Mutations in an antibody Fv directed at a DUF503 domain-containing protein

Target, a DUF503 domain-containing protein from a Bacillota bacterium: MYVLSCLVTVCVLGSESLKDKRKVVKSIIERLKAKFNLSVAEIGLQESRCDAEIGCAVVSNDPGFAHNVIEAAVRFIESDCRVEVLKIDRI

Starting Fv: VH: EVQLVESGGGLIQPGGSLRLSCAASGFTVSRYEMSWVRQAPGKGLEWVSVITKSGSTNYADSVKGRFTISRDNSKNTLYLQMSSLRAEDTAVYYCARTPGPDGYYWGQGTMVTVSS VL: DIQMTQSPFTLSASVGDRVTITCRASQSGLGILNWYQQKPGKAPKLLIYADTELLSGVPSRFSGSESGTDFTLTISSLQPEDFATYYCQQDFFYTYTFGQGTKVEIK

Modelled complex:
């Protein structure tokens, strides 16, 4: 059994309030859940006006598949024009 | 204002080499993923190559081993070095910045003709 | 490489029609889809990024959706300026693949 995870730190571009940031982050998380079979949540920087920390995790009996899901989620976040990825921590 | 200006296109014989340039202004090239995309006359779009923010590169199978994408951050310029050119490489070549919060940007393109 | 099968190749429509263009990925998809519009002699314009996100400044009559490996661009009420060629483009781990294109023509 393989469990892979990552932490993706993003900056919400053009955010002027905590409400603006949370709206974008919630949208990204909902879309990640809809597109991928993985666990995802905002896990840090909840009180930052601009930055957010998004955690993703997958379980599989195939380590190649687990790796691909994590990397696809990272790419999906990177492809969203509303954010800039600041840091990626793979666990 | 974001602008991308391609240059270096022209007529070249098969087997020849050519370097395309893309001068960027209004943003820093190294902060974005940058791509080359080509379009043969009357045909669809074909992705050629990408360089990531970290400098990692990838290529379409049709050009791998013959084309090299690079950038010069001091000149804020993207390059495509093309070698072993073939007739099927004839196309308009676009420099493109991948999508961001202020949209996307493509240059006007530069024409490369590979003919005897 | 991954193939994107775009349909229809050509579409004839009238102003006001609802237009639907479909791209199918060759594999069930971890890939991300973008939609571009291109007019003759011009560089392409991005309409939709990251499957369903409408780019700022693009009219709300454009929308994107996905179901499994099927990705759809919809124009809810076609306008005269929408007659163009449309391309899907998949990003699969920094490998990009364009569909063959759909030319939308006036009936």
């Amino acid at each position: 059994m393989y469990v892979l995870s990552c932490l993706v730190t993003v900056c919400v571009l053009g955010s002027e309030s905590l409400k603006d940031k949370r709206k974008v982050v919630k949208s990204i998380i909902e879309r990640l859940k809809a597109k991928f079979n993985l666990s995802v949540a905002e896990i840090g920087l909840q009180e930052s006006r601009c930055d957010a920390e998004i955690g993703c995790a997958v379980v599989s009996n195939d380590p190649g598949f687990a790796h691909n899901v994590i990397e696809a989620a990272v790419r999906f976040i990177e492809s969203d024009c509303r954010v800039e990825v600041l840091k990626i921590d793979r666990i | 204002e974001v602008q991308l200006v391609e240059s270096g296109g022209g007529l070249i014989q098969p087997g020849g080499s050519l370097r395309l340039s893309c001068a960027a202004s209004g943003f820093t090239v190294s902060r974005y993923e940058m791509s080359w995309v080509r379009q043969a006359p009357g045909k669809g779009l074909e992705w050629v190559s990408v360089i990531t923010k970290s400098g990692s590169t990838n290529y379409a199978d049709s050009v791998k081993g013959r084309f090299t994408i690079s950038r010069d951050n001091s000149k804020n310029t993207l390059y495509l070095q093309m070698s072993s050119l073939r007739a099927e490489d004839t196309a308009v070549y676009y420099c493109a910045r991948t999508p961001g919060p202020d949209g996307y940007y493509w240059g006007q393109g530069t024409m490369v003709t590979v003919s005897s | 490489d991954i193939q994107m099968t775009q349909s229809p190749f050509t579409l004839s429509a009238s102003v006001g029609d609802r237009v639907t263009i479909t791209c199918r990925a060759s594999q069930s998809g971890l890939g991300i889809l973008n939609w571009y519009q291109q007019k003759p002699g011009k560089a392409p314009k991005l309409l939709i990024y990251a499957d369903t996100e409408l780019l700022s400044g693009v009219p709300s009559r454009f929308s994107g959706s996905e179901s499994g490996t099927d990705f759809t661009l919809t124009i809810s009420s076609l306008q005269p300026e929408d007659f163009a060629t449309y391309y899907c483009q998949q990003d699969f781990f920094y490998t990009y693949t364009f569909g063959q294109g759909t030319k939308v023509e006036i009936k």

The site lay mainly on helices bearing R31, K35 and F36 and the stretch from F65 to S79, with adjoining loops at L13 and D80 to R82. Heavy- and light-chain residues are prefixed H: and L: and numbered sequentially along each chain; target residues have no prefix. Nothing was measured, and all structures and binding effects are computational predictions.

With L:G29M engineered into the starting Fv, the target was predicted to find it a looser partner. In CDR-L1, glycine and methionine alike only grazed K35. The larger side chain gained nothing, and the contacts did not explain the decline.

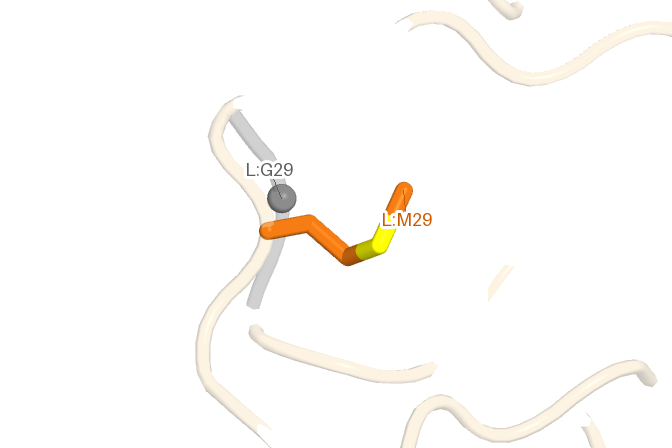
L:G29M, with no target residue near enough to draw; in close-ups the old side chain is gray, the new one orange and the target blue. Each close-up shows one of several predicted models, with close polar atoms joined by dashes; the text goes by what most predictions agree on, which may be fewer bonds.

For L:G31K, predicted binding was far lower. The backbone of this CDR-L1 glycine had hydrogen-bonded to K35, and the mutant could not be placed reliably on the target. Lysine probably crowded a close backbone approach while bringing a positive charge toward K35.

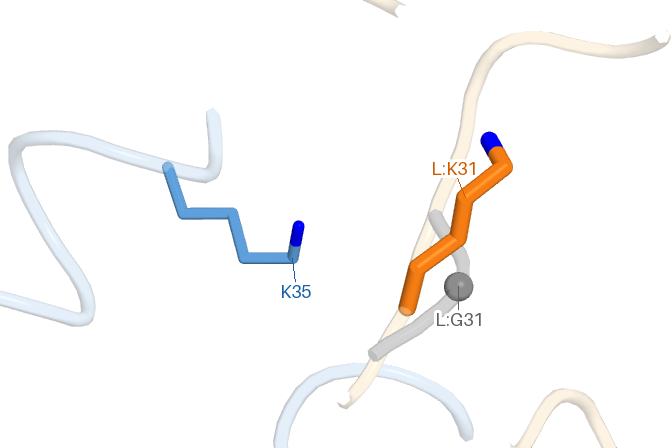
L:G31K beside K35, overlaid on the earlier pose.

Once L:F93S and L:Y96G were in the sequence, computed affinity was far lower. In CDR-L3, L:F93 had rested against N68, E71 and A72, and L:Y96 had hydrogen-bonded to R75. No dependable complex emerged without the two rings, though their contributions could not be separated.

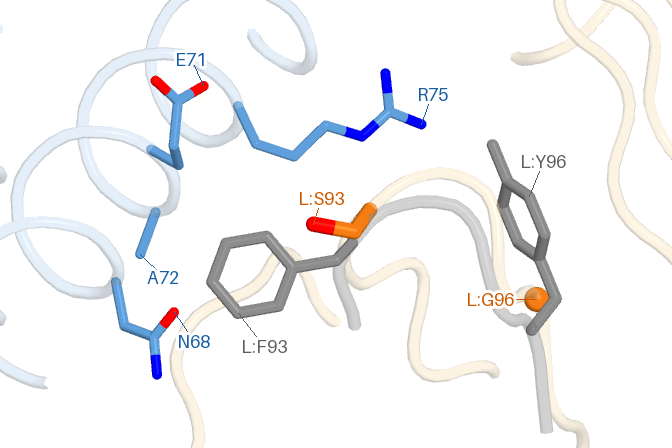
L:F93S and L:Y96G with N68, E71, A72 and R75, overlaid on the earlier pose.

The reverse arrangement, L:F93G with L:Y96S, also made a far looser predicted partner, again with an uncertain binding mode. Serine retained a hydroxyl at L:96 but was probably too short to reach R75, and glycine offered no side chain to cover the helix at A72.

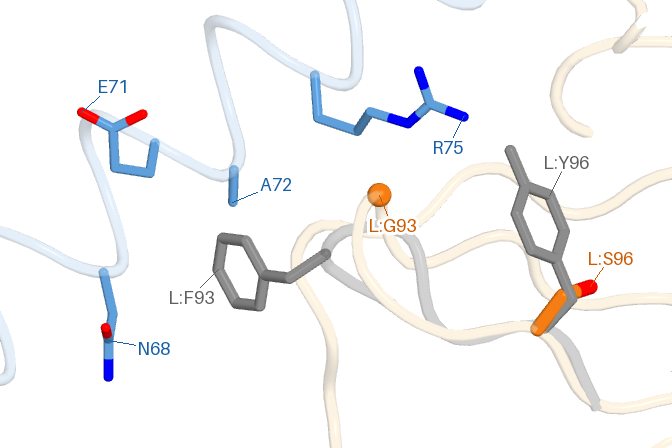
L:F93G and L:Y96S with N68, E71, A72 and R75, overlaid on the earlier pose.

For H:G100M, predicted binding was about steady. This CDR-H3 position brushed C81 with either residue, while neighboring H:P99 gained contact with R75. Methionine appeared to be tolerated without benefit, and the starting Fv remained the best design so far.

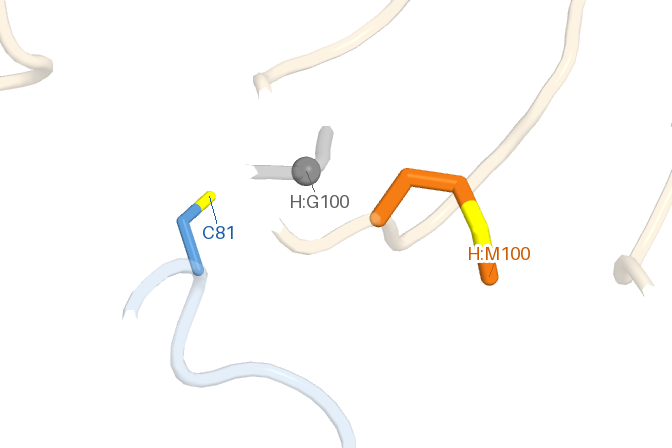
H:G100M beside C81.

With L:A50E and L:T52E in CDR-L2, modelled affinity fell sharply. L:A50 had made a backbone hydrogen bond to R31, which L:T52 only skimmed, and the mutant had no reliable placement. Although glutamate can pair with arginine, this loop already carried L:D51 and L:E53 and lay near D80, so crowding or excess negative charge may have been responsible.

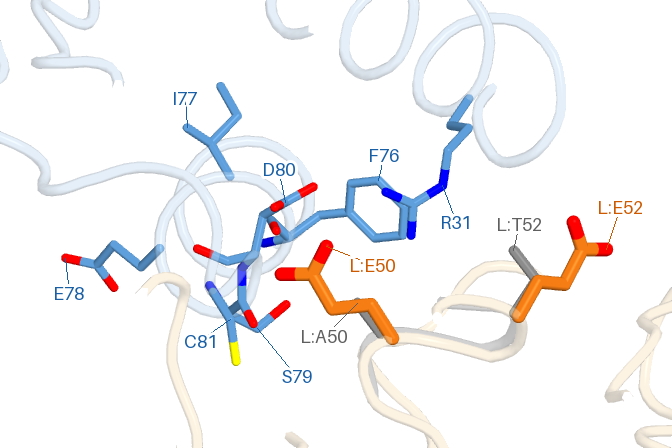
L:A50E and L:T52E with R31 and F76 through C81, overlaid on the earlier pose.

The design combining L:G31D and L:D51W was predicted to be a far looser partner. Both original residues had held K35, L:G31 through its backbone and L:D51 through close contact and a salt bridge. No trustworthy complex was obtained. Tryptophan could not replace the salt bridge, and aspartate, like lysine earlier, may not have fitted in the glycine's place.

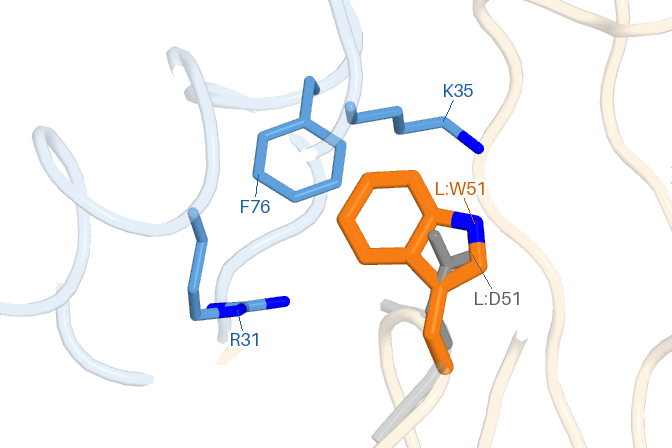
L:D51W with R31, K35 and F76, overlaid on the earlier pose.

For H:R31Y together with L:Y49D, computed binding was far lower. H:R31 in CDR-H1 had only marginal contact with E84, whereas the framework residue L:Y49 lay against D80 and C81. The mutant's position was unresolved. Aspartate beside D80 could have been repulsive, but removing the arginine near E84 could also have mattered.

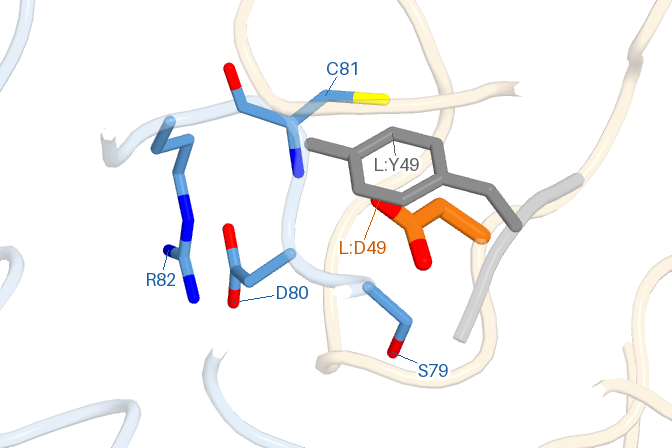
L:Y49D with S79, D80, C81 and R82, overlaid on the earlier pose.

Once L:L30V was introduced, predicted affinity was far lower. The CDR-L1 leucine had nestled against F36, N68 and A72, and with valine the Fv had no well-defined position. Since both residues are hydrophobic, the result suggested that reach and shape mattered: valine is shorter and branches closer to the backbone.

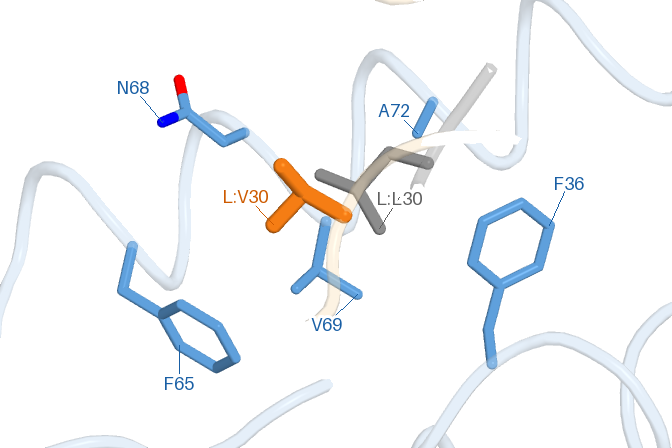
L:L30V with F36, F65, N68, V69 and A72.

L:Y49Q left the Fv an essentially unchanged partner in the prediction and was not retained. Glutamine kept the contact with C81 but lost that with D80. An aromatic ring thus seemed unnecessary here, at least when its replacement was neutral and fairly long.

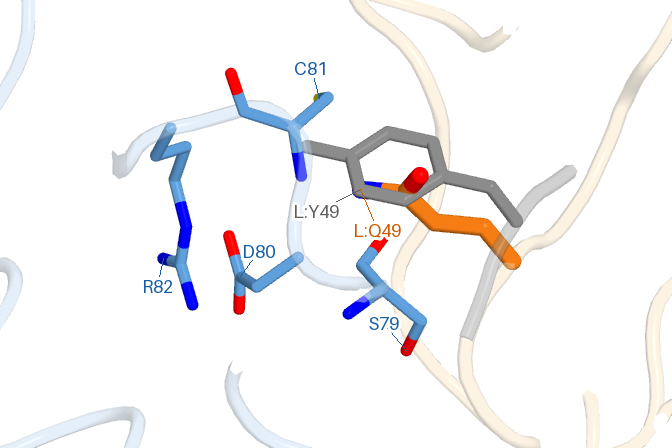
L:Y49Q with S79, D80, C81 and R82.

For H:P101T with L:T52D, predicted binding dropped steeply. The CDR-H3 proline had leaned on L13, and the threonine had been at the fringe of R31. The mutant could not be positioned with confidence. Loss of proline's backbone constraint and added acidity in CDR-L2 were both plausible causes.

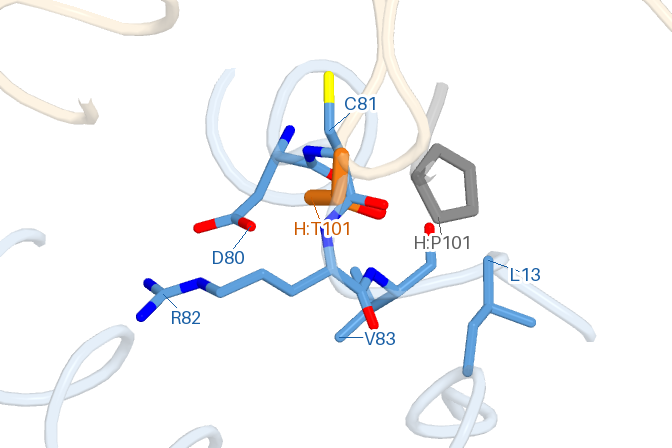
H:P101T with L13, D80, C81, R82 and V83, overlaid on the earlier pose.

Once H:P99V was in the sequence, computed affinity was higher, and this became the best design so far. Proline had grazed C81; valine instead lightly met E78 and S79, and H:Y104 came to rest against C81. Because valine itself made so little contact, the gain may have come from a resettling of CDR-H3.

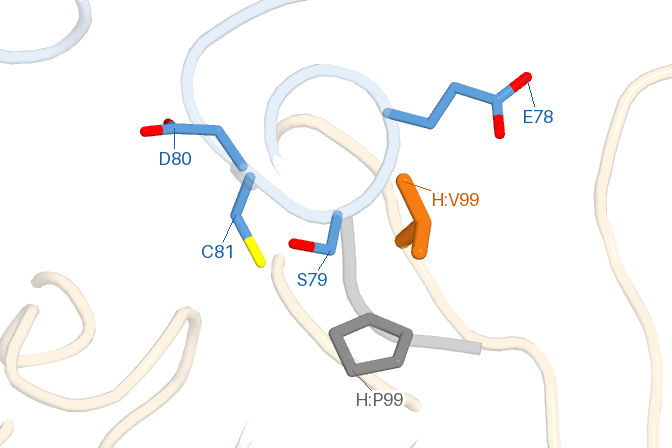
H:P99V with E78, S79, D80 and C81.

With L:I32L and L:Y94T added to that design, the target was predicted to find it a far looser partner. Leucine in CDR-L1 kept the isoleucine's contacts with R75 and F76 and added K35. Threonine in CDR-L3, however, scarcely reached R75, which the tyrosine had lain against, and lost the hydrogen bond to E78. Contacts of H:Y104 with C81 and L:E53 with R82, including their salt bridge, also disappeared. The tyrosine's removal seemed the likelier cause, but was not tested alone.

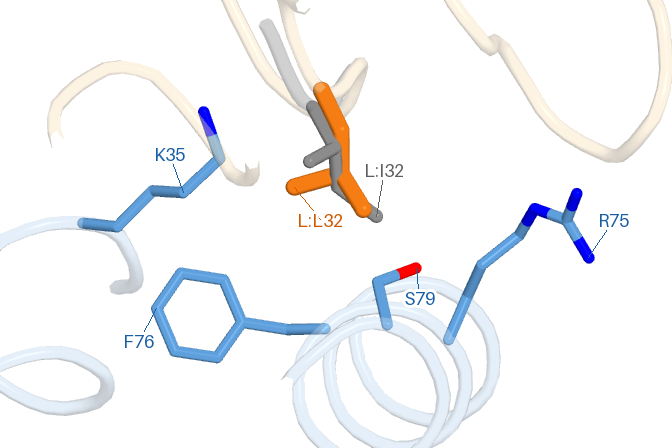
L:I32L with K35, R75, F76 and S79.

For H:V99N with L:L55I, modelled binding was lower. Asparagine kept a faint contact with E78 but not S79. In CDR-L2, isoleucine only brushed C81, where leucine had fitted closely, and L:E53 lost its close fit against R82. Either mutation could have loosened this edge of the interface.

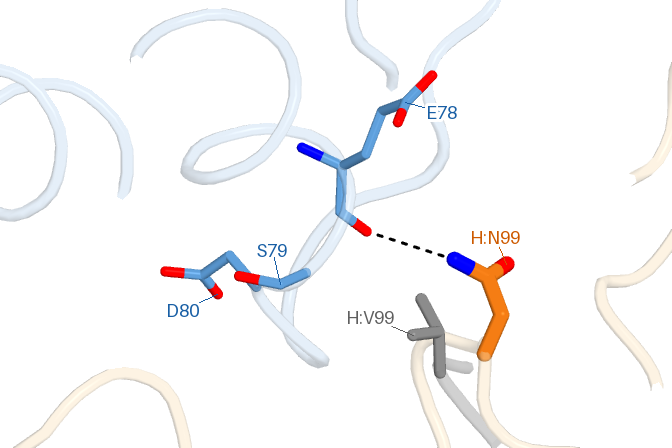
H:V99N with E78, S79 and D80.

Once H:D102F and L:L30F were introduced, predicted affinity was higher, and both were carried forward. The CDR-H3 aspartate had made no consistent target contact, whereas phenylalanine lay against L13. L:F30 preserved the leucine's contacts with F36, N68 and A72 and extended to F65 and V69, although L:E53 again fitted less closely against R82. Fuller coverage of this largely hydrophobic patch would agree with the loss seen for valine, but neither mutation was isolated.

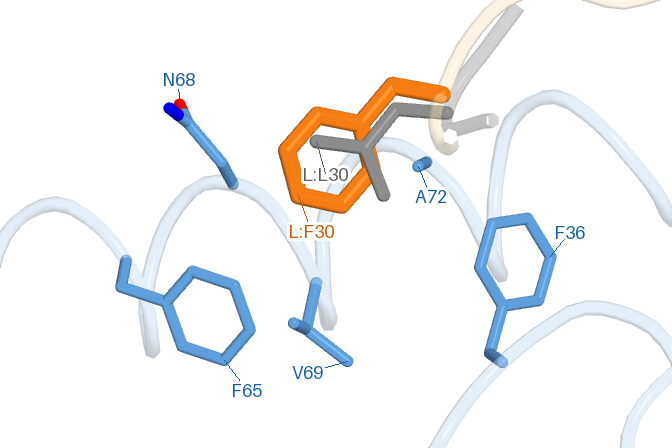
L:L30F with F36, F65, N68, V69 and A72.

Engineering H:G100R and L:T52D into the new best design gave a far looser predicted partner. Where glycine had only skimmed the target, arginine hydrogen-bonded to the backbones of E78 and V83 and pressed against C81. Aspartate turned the threonine's hydrogen bond with R31 into a salt bridge. Against these gains, H:P101 lost contact with E84 and L:L55 with C81. The new polar bonds may not have repaid that disruption and the cost of shedding water from charged groups.

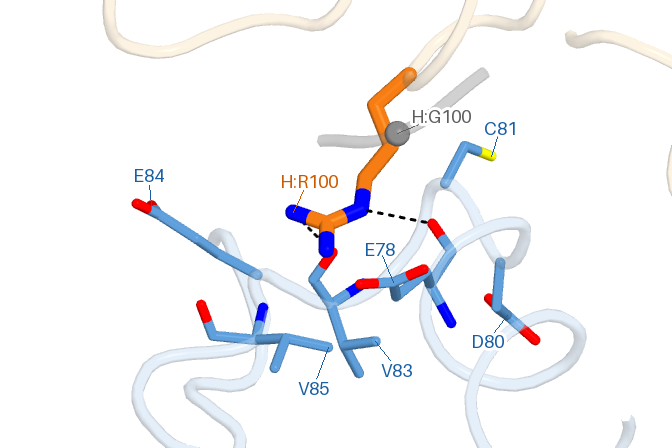
H:G100R with E78, D80, C81, V83, E84 and V85.

For H:Y104T with L:G29M, computed binding was higher, making this the best design so far. In this background, neither tyrosine nor threonine at H:104 in CDR-H3 contacted the target consistently. L:M29 settled against F65, whereas glycine had only grazed K35 and F36, and H:P101 lost contact with L13. The same methionine had been unfavorable in the starting Fv. Neighboring L:F30 may have changed its setting, or the gain may have come indirectly from H:Y104T.

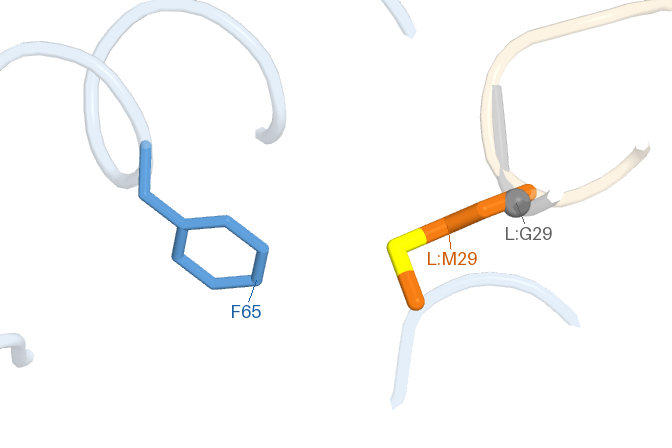
L:G29M beside F65.

With H:F102D and L:M29E in the sequence, predicted affinity was about unchanged, and neither was kept. Aspartate lost the contact with L13 but preserved the phenylalanine's backbone-to-backbone hydrogen bond with C81. Glutamate traded close contact with F65 for glancing contacts with K35, F36 and F65. Unless the effects cancelled, neither hydrophobic side chain was essential, which pointed indirectly to L:F30 as the more useful of the two introduced phenylalanines.

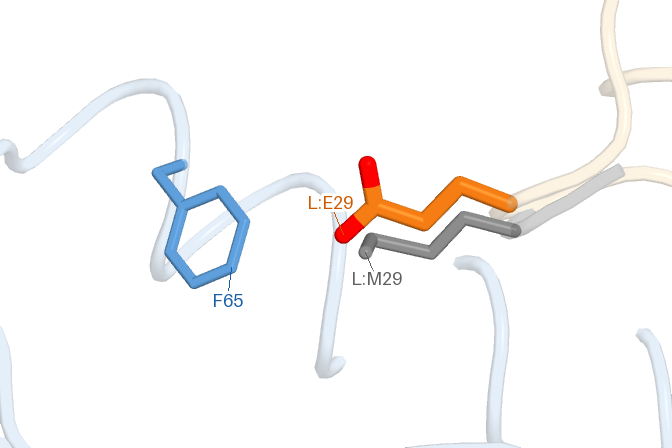
L:M29E beside F65.

The best design overall carried H:P99V, H:D102F, H:Y104T, L:G29M and L:L30F. It was predicted to bind far better than the starting Fv, with a confidently modelled interface.

Final Fv: VH: EVQLVESGGGLIQPGGSLRLSCAASGFTVSRYEMSWVRQAPGKGLEWVSVITKSGSTNYADSVKGRFTISRDNSKNTLYLQMSSLRAEDTAVYYCARTVGPFGTYWGQGTMVTVSS VL: DIQMTQSPFTLSASVGDRVTITCRASQSMFGILNWYQQKPGKAPKLLIYADTELLSGVPSRFSGSESGTDFTLTISSLQPEDFATYYCQQDFFYTYTFGQGTKVEIK

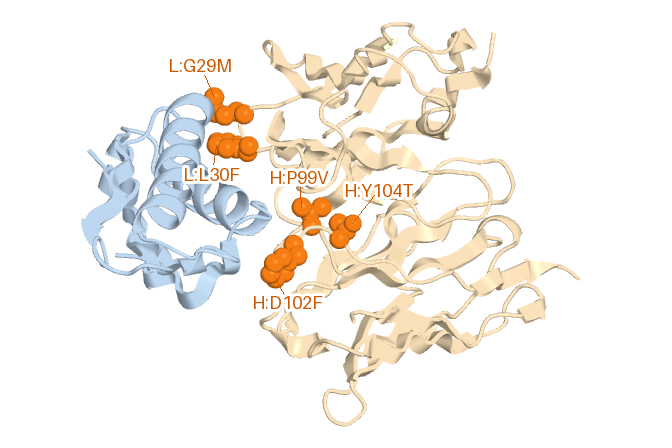
The whole final complex, with the target pale blue, the binder pale orange and side chains that differ from the start as orange spheres.

Overall, the predictions favored an interface carried mainly by the light chain. The patch formed by F36, F65, N68, V69 and A72 suited a large hydrophobic residue at L:30, with phenylalanine in the best design and valine strongly disfavored. K35 was best served by glycine at L:31, with L:D51 supplying a salt bridge. Designs that fared well kept the aromatic L:F93, L:Y94 and L:Y96 along the helix from N68 to E78, although these were only mutated in pairs. The acidic H:E33 and L:D91, which paired with R75, and L:E53, which paired with R31 and R82, were never varied.

Near C81, the predictions favored valine over proline at H:99 and accepted glutamine at L:49 and methionine at H:100. L:29 and H:102 appeared tolerant of either hydrophobic or acidic residues in the best design. They argued against charged side chains at L:31, small replacements for the CDR-L3 aromatics, and further acidity in CDR-L2: every design with an acid at L:52 fared far worse, even when it formed a salt bridge, though each carried a second mutation.